# Fitting a minibinder to the helical face of a YezG immunity protein

This site asks a binder to cover greasy side chains while accommodating the charges around them. The target, a YezG family immunity protein from Nocardiopsis, presents Y117, L118, F132 and F135 on helices and L124 on a loop. Beside them lie the acidic E125, E129 and E136 and the basic K139 and R143. The structures and binding effects described here come from prediction, so they are plausible guesses rather than measurements.

Target sequence: MEFSEHEKLIEIGRNLASEAPEDWLRIEVDVFMLAEVSTSSVEVFKEDGSREFFDIPFSASMAFRELREGMHTAEYGTWFSAQYSLEKPGRFKVEYDYDNEPPFPYPLDSERYANDYLKFPRALENIPEWLFGKFEECKRRERERIEDSNQEDQ

Starting binder, 93 residues: MSKKISKEEAKELLKKLEEKLEKIVKENDPYADNPFRPAAIAKIIIIAGGGDKEALEKAQEAVIKYLKGGEVIEFYKELLKIVKELAEKYLKQ

Predicted complex (target, then binder):
Amino acid sequence: MEFSEHEKLIEIGRNLASEAPEDWLRIEVDVFMLAEVSTSSVEVFKEDGSREFFDIPFSASMAFRELREGMHTAEYGTWFSAQYSLEKPGRFKVEYDYDNEPPFPYPLDSERYANDYLKFPRALENIPEWLFGKFEECKRRERERIEDSNQEDQ
Amino acid sequence: MSKKISKEEAKELLKKLEEKLEKIVKENDPYADNPFRPAAIAKIIIIAGGGDKEALEKAQEAVIKYLKGGEVIEFYKELLKIVKELAEKYLKQ
């Protein structure tokens, strides 16, 4: 299967526009994503100057996941966060963040980050220090679970 | 990313890291209150290794084993092996 970043970005735009209110002028999407979990926000700016938040359309959410998977390289991994902007009649811009901790609006178990790395690995020199910290926490929690299980076995 | 240090600085970092890893492995207590965490070890391997791809790949494989349920002490043993190999390469230069 051939992957094209540009074609996927066009697909994202089409999916957003097809479910947006007809009076939309600009759509701003923030996506935070790991292999097992994602959070997104969609803000629509309208002709009357108002703005509203919407749930991301399922088709756009799937297209963002496919985009993230397709952009994976062994050297740099894939991005944790994306900011996508769409302006009528169809101009888009995107920014990716490969290096900063994604600002999920809720706490995540460190295991989510370890599992993401196992699916989308990157070269050692491109693992940010905060991500190593998640790995260390994941292994500490694993040790604690083993110790608790041993205390229950008599 | 290209971060350079002198050969003498690299040798000193590797020596210090080797000594601390040997202590961790000998005492068999990787969870003791030890300031030498895996992240710090990885940084030293990156900096002192001078872009040595084999060392970096081996370290990445060690991280993967570690995350897949490998024992933390085995991870430190793998890192020690890598550090020793890097130190040997610097002696031959």

At the outset, the binder's helix 2 and the loop before it face the target's L124, F132 and nearby glutamates, while helix 3 runs across Y117, L118, F135 and K139. Every mutation is made in the binder and judged against the current lead, initially this design.

## Helix 2 and the loop before it

The first variant, Y31->P, replaces a loop tyrosine that rests against target R143. The model makes it far less likely to bind. Proline has no steady target contact, and hydrogen bonds vanish from the binder's A39 backbone to target E136 and from its Q60 to target Y117. Proline's constrained backbone may distort the loop.

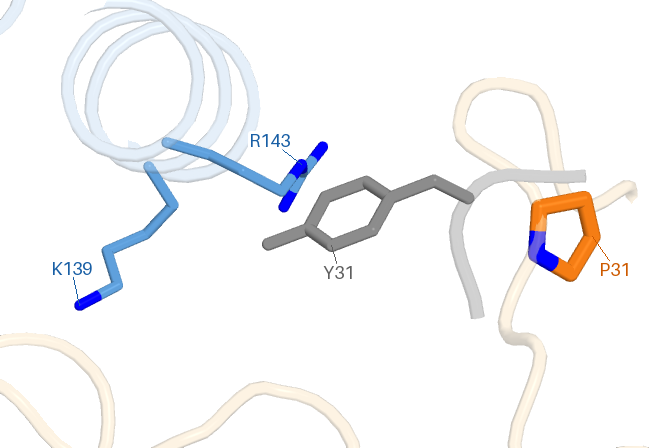
Y31->P near target K139 and R143, with the old side chain gray, the new one orange and target residues blue. Throughout, dashed lines are the polar contacts of just the one model drawn; only those that persist from model to model count as bonds in the text.

A42->R changes a helix 2 alanine that touches target L124 and F132. It is predicted to strengthen binding and becomes the current lead. The arginine forms a salt bridge with target E129. Binder A39 loses its contacts and I46 leaves target E125, but binder N34 now meets E136 and F36 settles against F132 and F135. Both the charge pairing and the rearranged loop plausibly contribute.

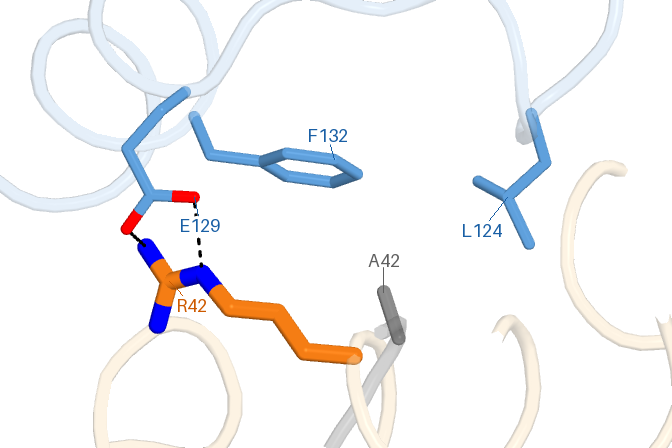
A42->R with target L124, E129 and F132.

A39->G trims a loop residue that now has no steady contact with the target. The modelled interface improves, and the current lead carries A42->R/A39->G from here. Glycine makes no lasting contact either, so contacts do not explain the gain; extra backbone freedom may help the loop.

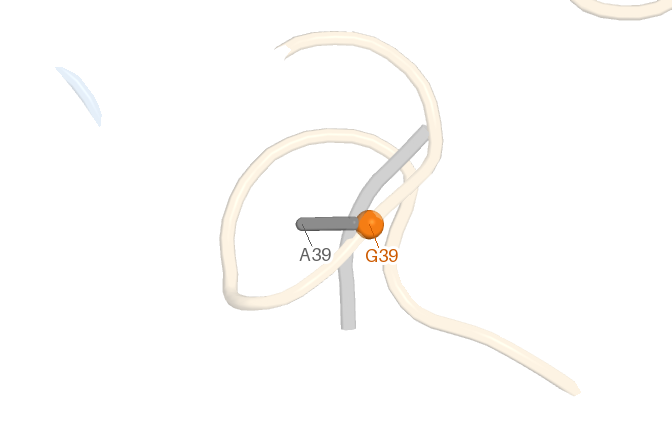
A39->G, with no target residue close enough to draw.

F36->A removes the loop's ring from target F132, F135 and E136. The result is a large predicted loss. Alanine holds none of these, and although binder P38 reaches F132, the binder's N34, I45 and I64 lose their contacts. The phenylalanine probably anchors the loop on the target's aromatic patch.

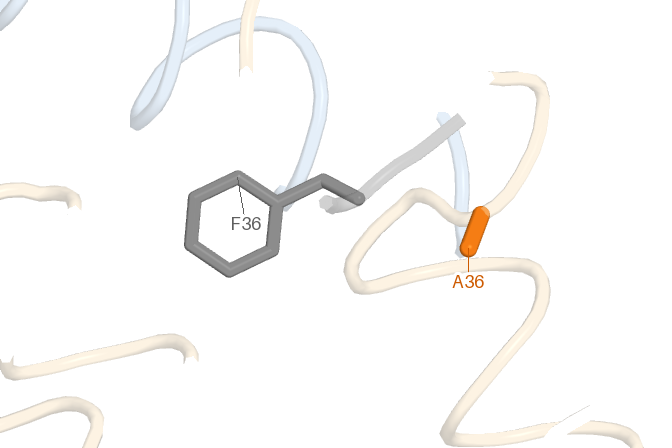
F36->A, with the old binder laid onto the new pose and no target residue near enough to show.

## Helix 3 and the flanking loops

In helix 3, Y66 lies against target K139 and hydrogen-bonds to it through the backbone. Y66->W is predicted to weaken binding. Tryptophan keeps those interactions and adds target F132, F135 and E136, but binder I45 comes off F132 and Q60 off L124. Extra local contact seems to come at the expense of the wider fit.

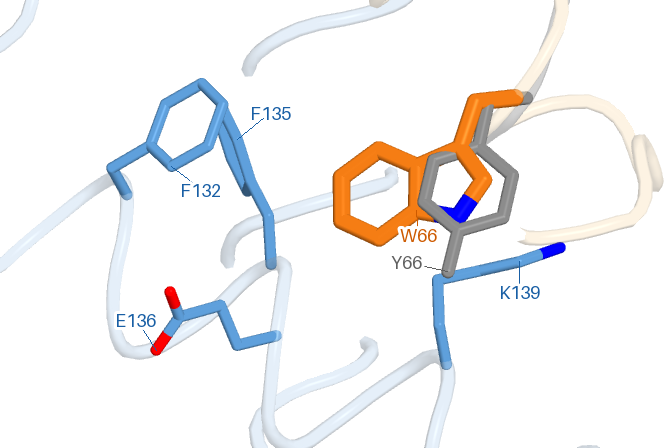
Y66->W among target F132, F135, E136 and K139.

Just past that helix, G69 only grazes target K139 and E142. With G69->K, the binder is much less likely to bind, by the model. No reliable pose emerges, so any explanation is tentative: the turn may need glycine's flexibility, or lysine may be repelled by K139.

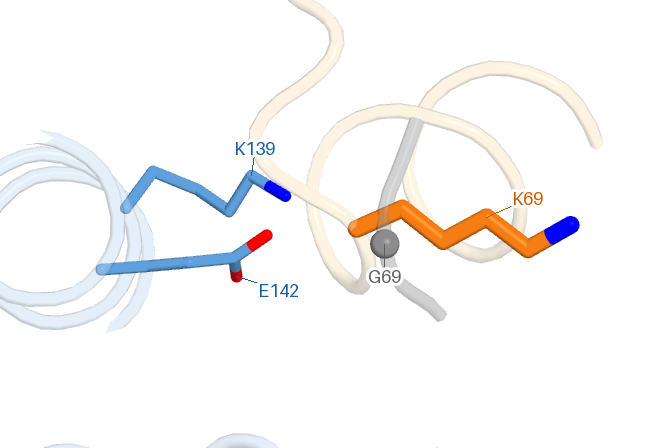
G69->K laid onto the earlier design's pose, beside target K139 and E142.

R37->L swaps a loop arginine lying against target E129 and G133 for a hydrophobic residue. Predicted binding is essentially unchanged, and the current lead stays. Leucine touches E129 and F132, while binder R42 adds packing against E129. A positive charge at 37 appears dispensable.

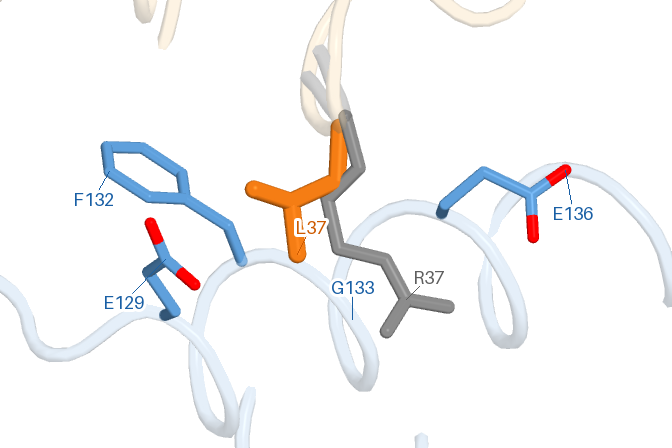
R37->L with target E129, F132, G133 and E136.

A59->V enlarges a helix 3 alanine that just brushes target L124. The modelled interface deteriorates. Valine does pack against L124, but binder Q60 stops doing so. The branched side chain may crowd its neighbour, and valine is also less suited to a helix.

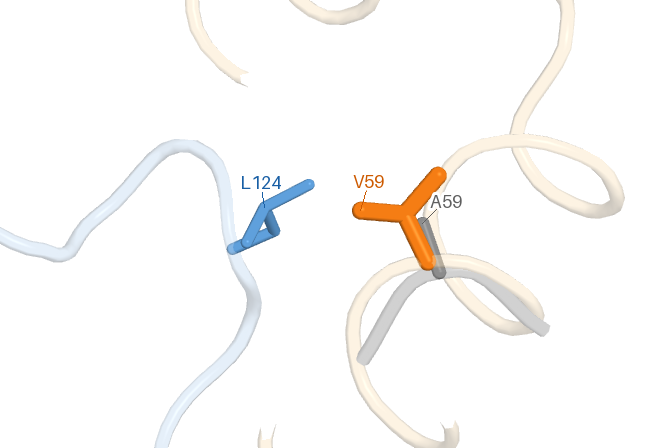
A59->V beside target L124.

Y66->T puts a small residue in place of the tyrosine against target K139. This is predicted to diminish binding. Threonine retains the packing and backbone hydrogen bond, and binder V72 also reaches K139, yet binder F36 and I45 leave F132 and Q60 leaves L124. Since larger and smaller replacements both disturb these contacts, tyrosine probably helps position the surrounding side chains.

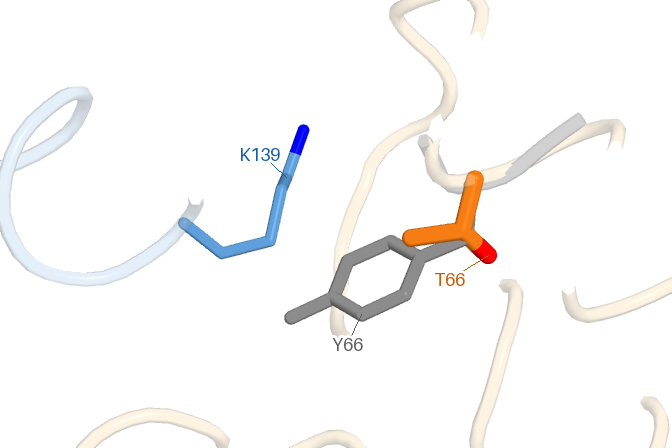
Y66->T beside target K139.

A59->F places an aromatic ring where alanine skims target L124. The predicted loss is large. The ring contacts L124 and F132, and the binder shifts: its P38 and G39 engage target E136 and its K43 pairs with E129, but N34 leaves E136 and F36 leaves both F132 and F135. As with valine, there seems to be too little room.

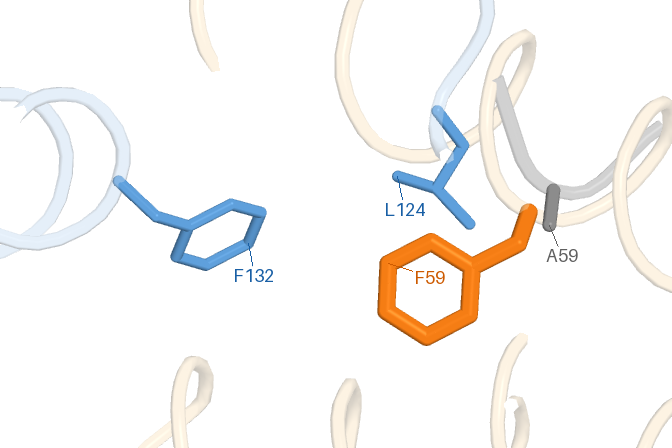
A59->F with target L124 and F132.

## Around the hydrophobic patch

Y31->Q exchanges the tyrosine on target R143 for a flexible polar residue. The model finds it about as likely to bind as the current lead, which is retained. Glutamine hydrogen-bonds to target E147 instead, suggesting that the R143 contact is replaceable and that proline's problem lay in the backbone.

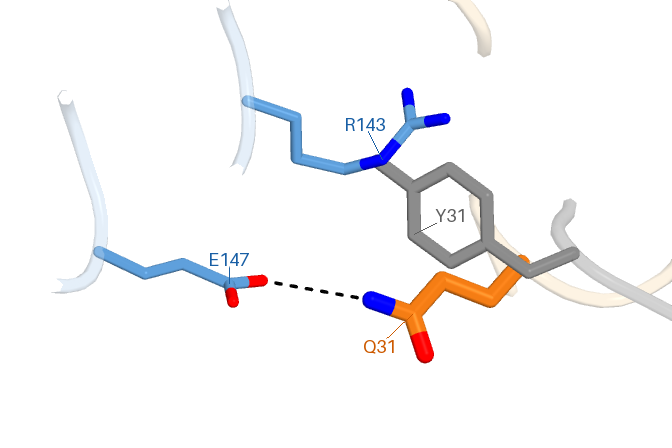
Y31->Q near target R143 and E147.

G50->R alters a glycine in the loop after helix 2 that has no steady target contact. This variant is less likely to bind, by the model. Arginine finds no partner, the salt bridge from binder R42 to target E129 disappears, and binder Q60 and L67 lose their packing on L124 and K139, respectively. The effect looks indirect, perhaps through a change in the turn.

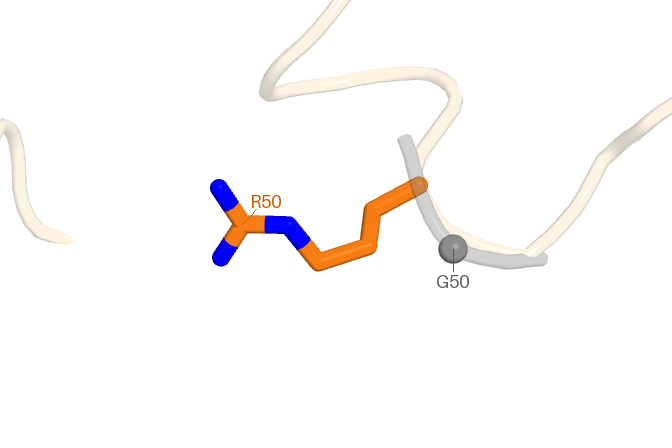
G50->R, with no target residue within drawing distance.

Y31->F removes only the hydroxyl from the ring against target R143. Predicted binding holds level, and the mutation is not kept. The ring still meets R143, and the backbone of binder G50 gains a hydrogen bond to target E125. The hydroxyl seems to matter little.

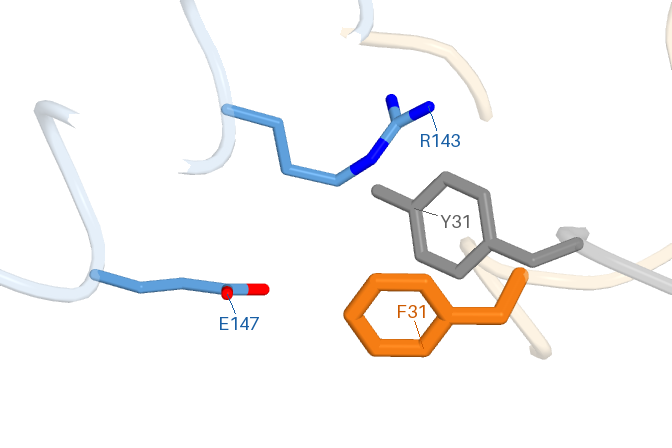
Y31->F with target R143 and E147.

N34->D makes an acid of the loop asparagine that touches target E136. There is no clear predicted change, so N34 stays. Aspartate keeps the contact despite the neighbouring like charge, possibly because water softens the repulsion.

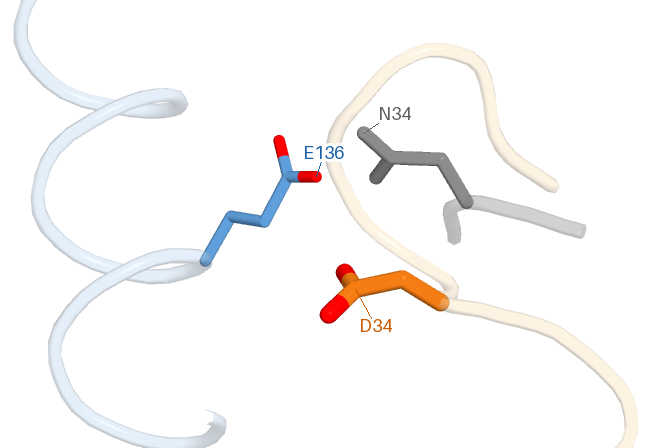
N34->D beside target E136.

A62->L adds bulk at a helix 3 position without steady target contact. It brings a predicted loss. Leucine does not engage the target either, and binder L67 slips off target K139. The contacts explain little, though leucine may strain the binder's own packing.

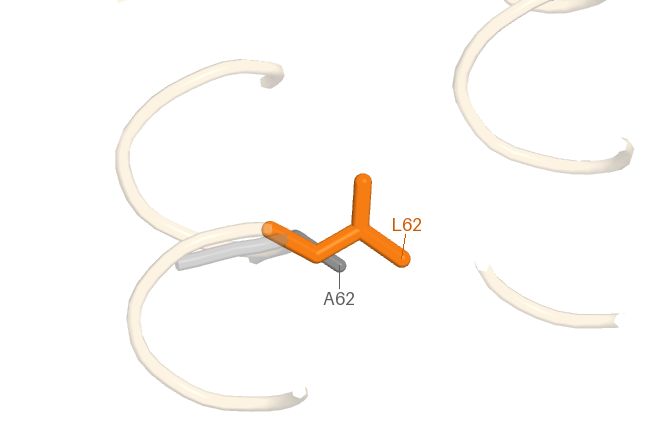
A62->L, with no target residue close enough to show.

K68->N shortens and neutralizes a helix 3 lysine lying on target L118. The modelled interface is about as good as before, and lysine stays. Asparagine also touches L118, so this contact apparently needs neither length nor charge.

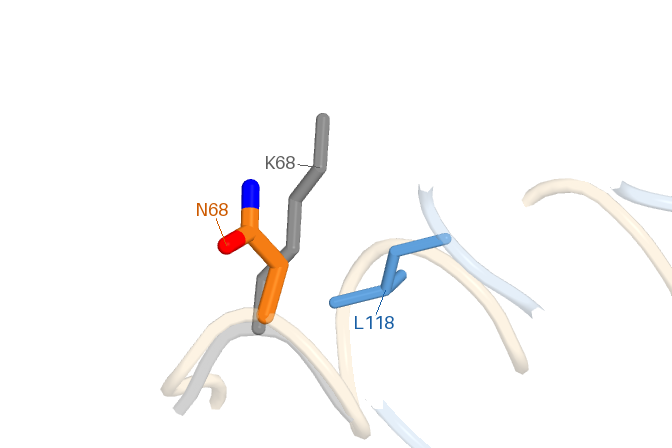
K68->N beside target L118.

A40->V changes a helix 2 alanine that makes no lasting contact with the target. The prediction hardly moves, and the current lead stands. Valine also stays clear of the target, and the position presumably has room for it.

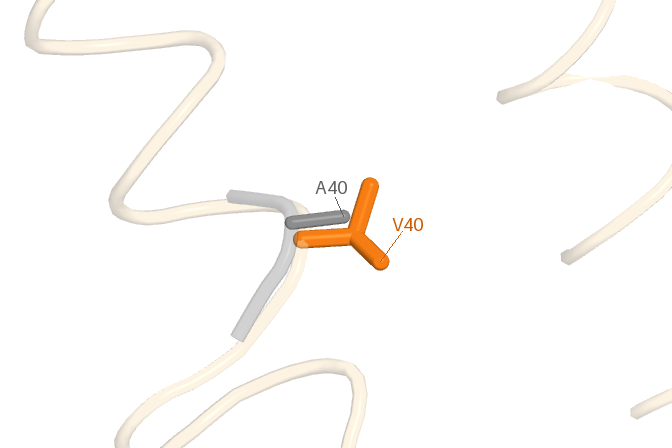
A40->V, with no target residue near enough to draw.

F36->Y adds a hydroxyl to the ring on target F132, F135 and E136. It is predicted to weaken binding, though less severely than alanine. Tyrosine makes no steady target contact, and the binder's N34, Q60 and I64 lose packing on E136, L124 and L118, respectively. The spot seems to need a ring but to accommodate a polar tip poorly.

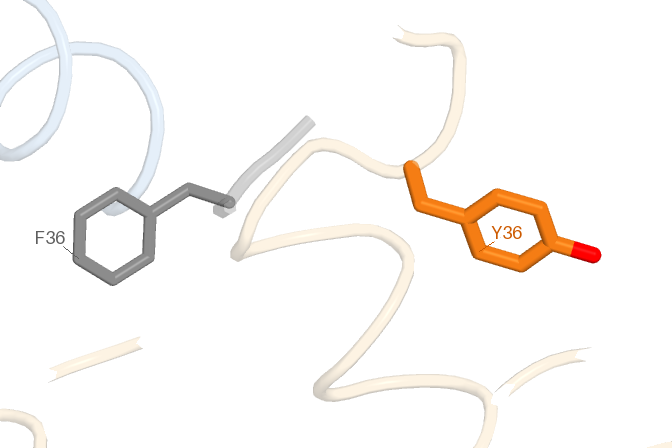
F36->Y, with the old binder laid onto the new pose and no target residue close enough to draw.

## What the target wants

The best design overall is A42->R/A39->G. It has a confidently modelled interface and is predicted to be far more likely to bind than the start.

Final binder: MSKKISKEEAKELLKKLEEKLEKIVKENDPYADNPFRPGAIRKIIIIAGGGDKEALEKAQEAVIKYLKGGEVIEFYKELLKIVKELAEKYLKQ

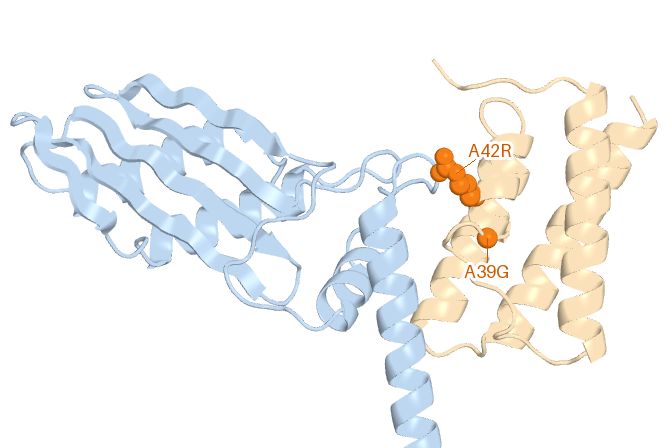
The final complex, with the target pale blue, the binder pale orange and side chains that differ from the start as orange spheres.

The predictions favor phenylalanine at binder position 36, against target F132 and F135, and arginine at 42, paired with target E129. They also favor tyrosine at 66, where the binder's backbone, together with that of G70, hydrogen-bonds to target K139.

Other parts of the modelled interface were never varied. Binder I41 and I45 cover target F132, I64 and L67 cover L118, Q60 hydrogen-bonds to Y117 and the R122 backbone, and K53 pairs with target E75.

The model prefers small residues around these contacts: glycine at binder positions 39, 50 and 69, and alanine at 59 and 62. Positions 31, 34, 37, 40 and 68 accept some substitutions without predicted benefit. The changes to avoid are proline at 31, a shortened or hydroxylated side chain at 36, and added bulk at 59 or 66, where new local contacts come with predicted losses across the interface.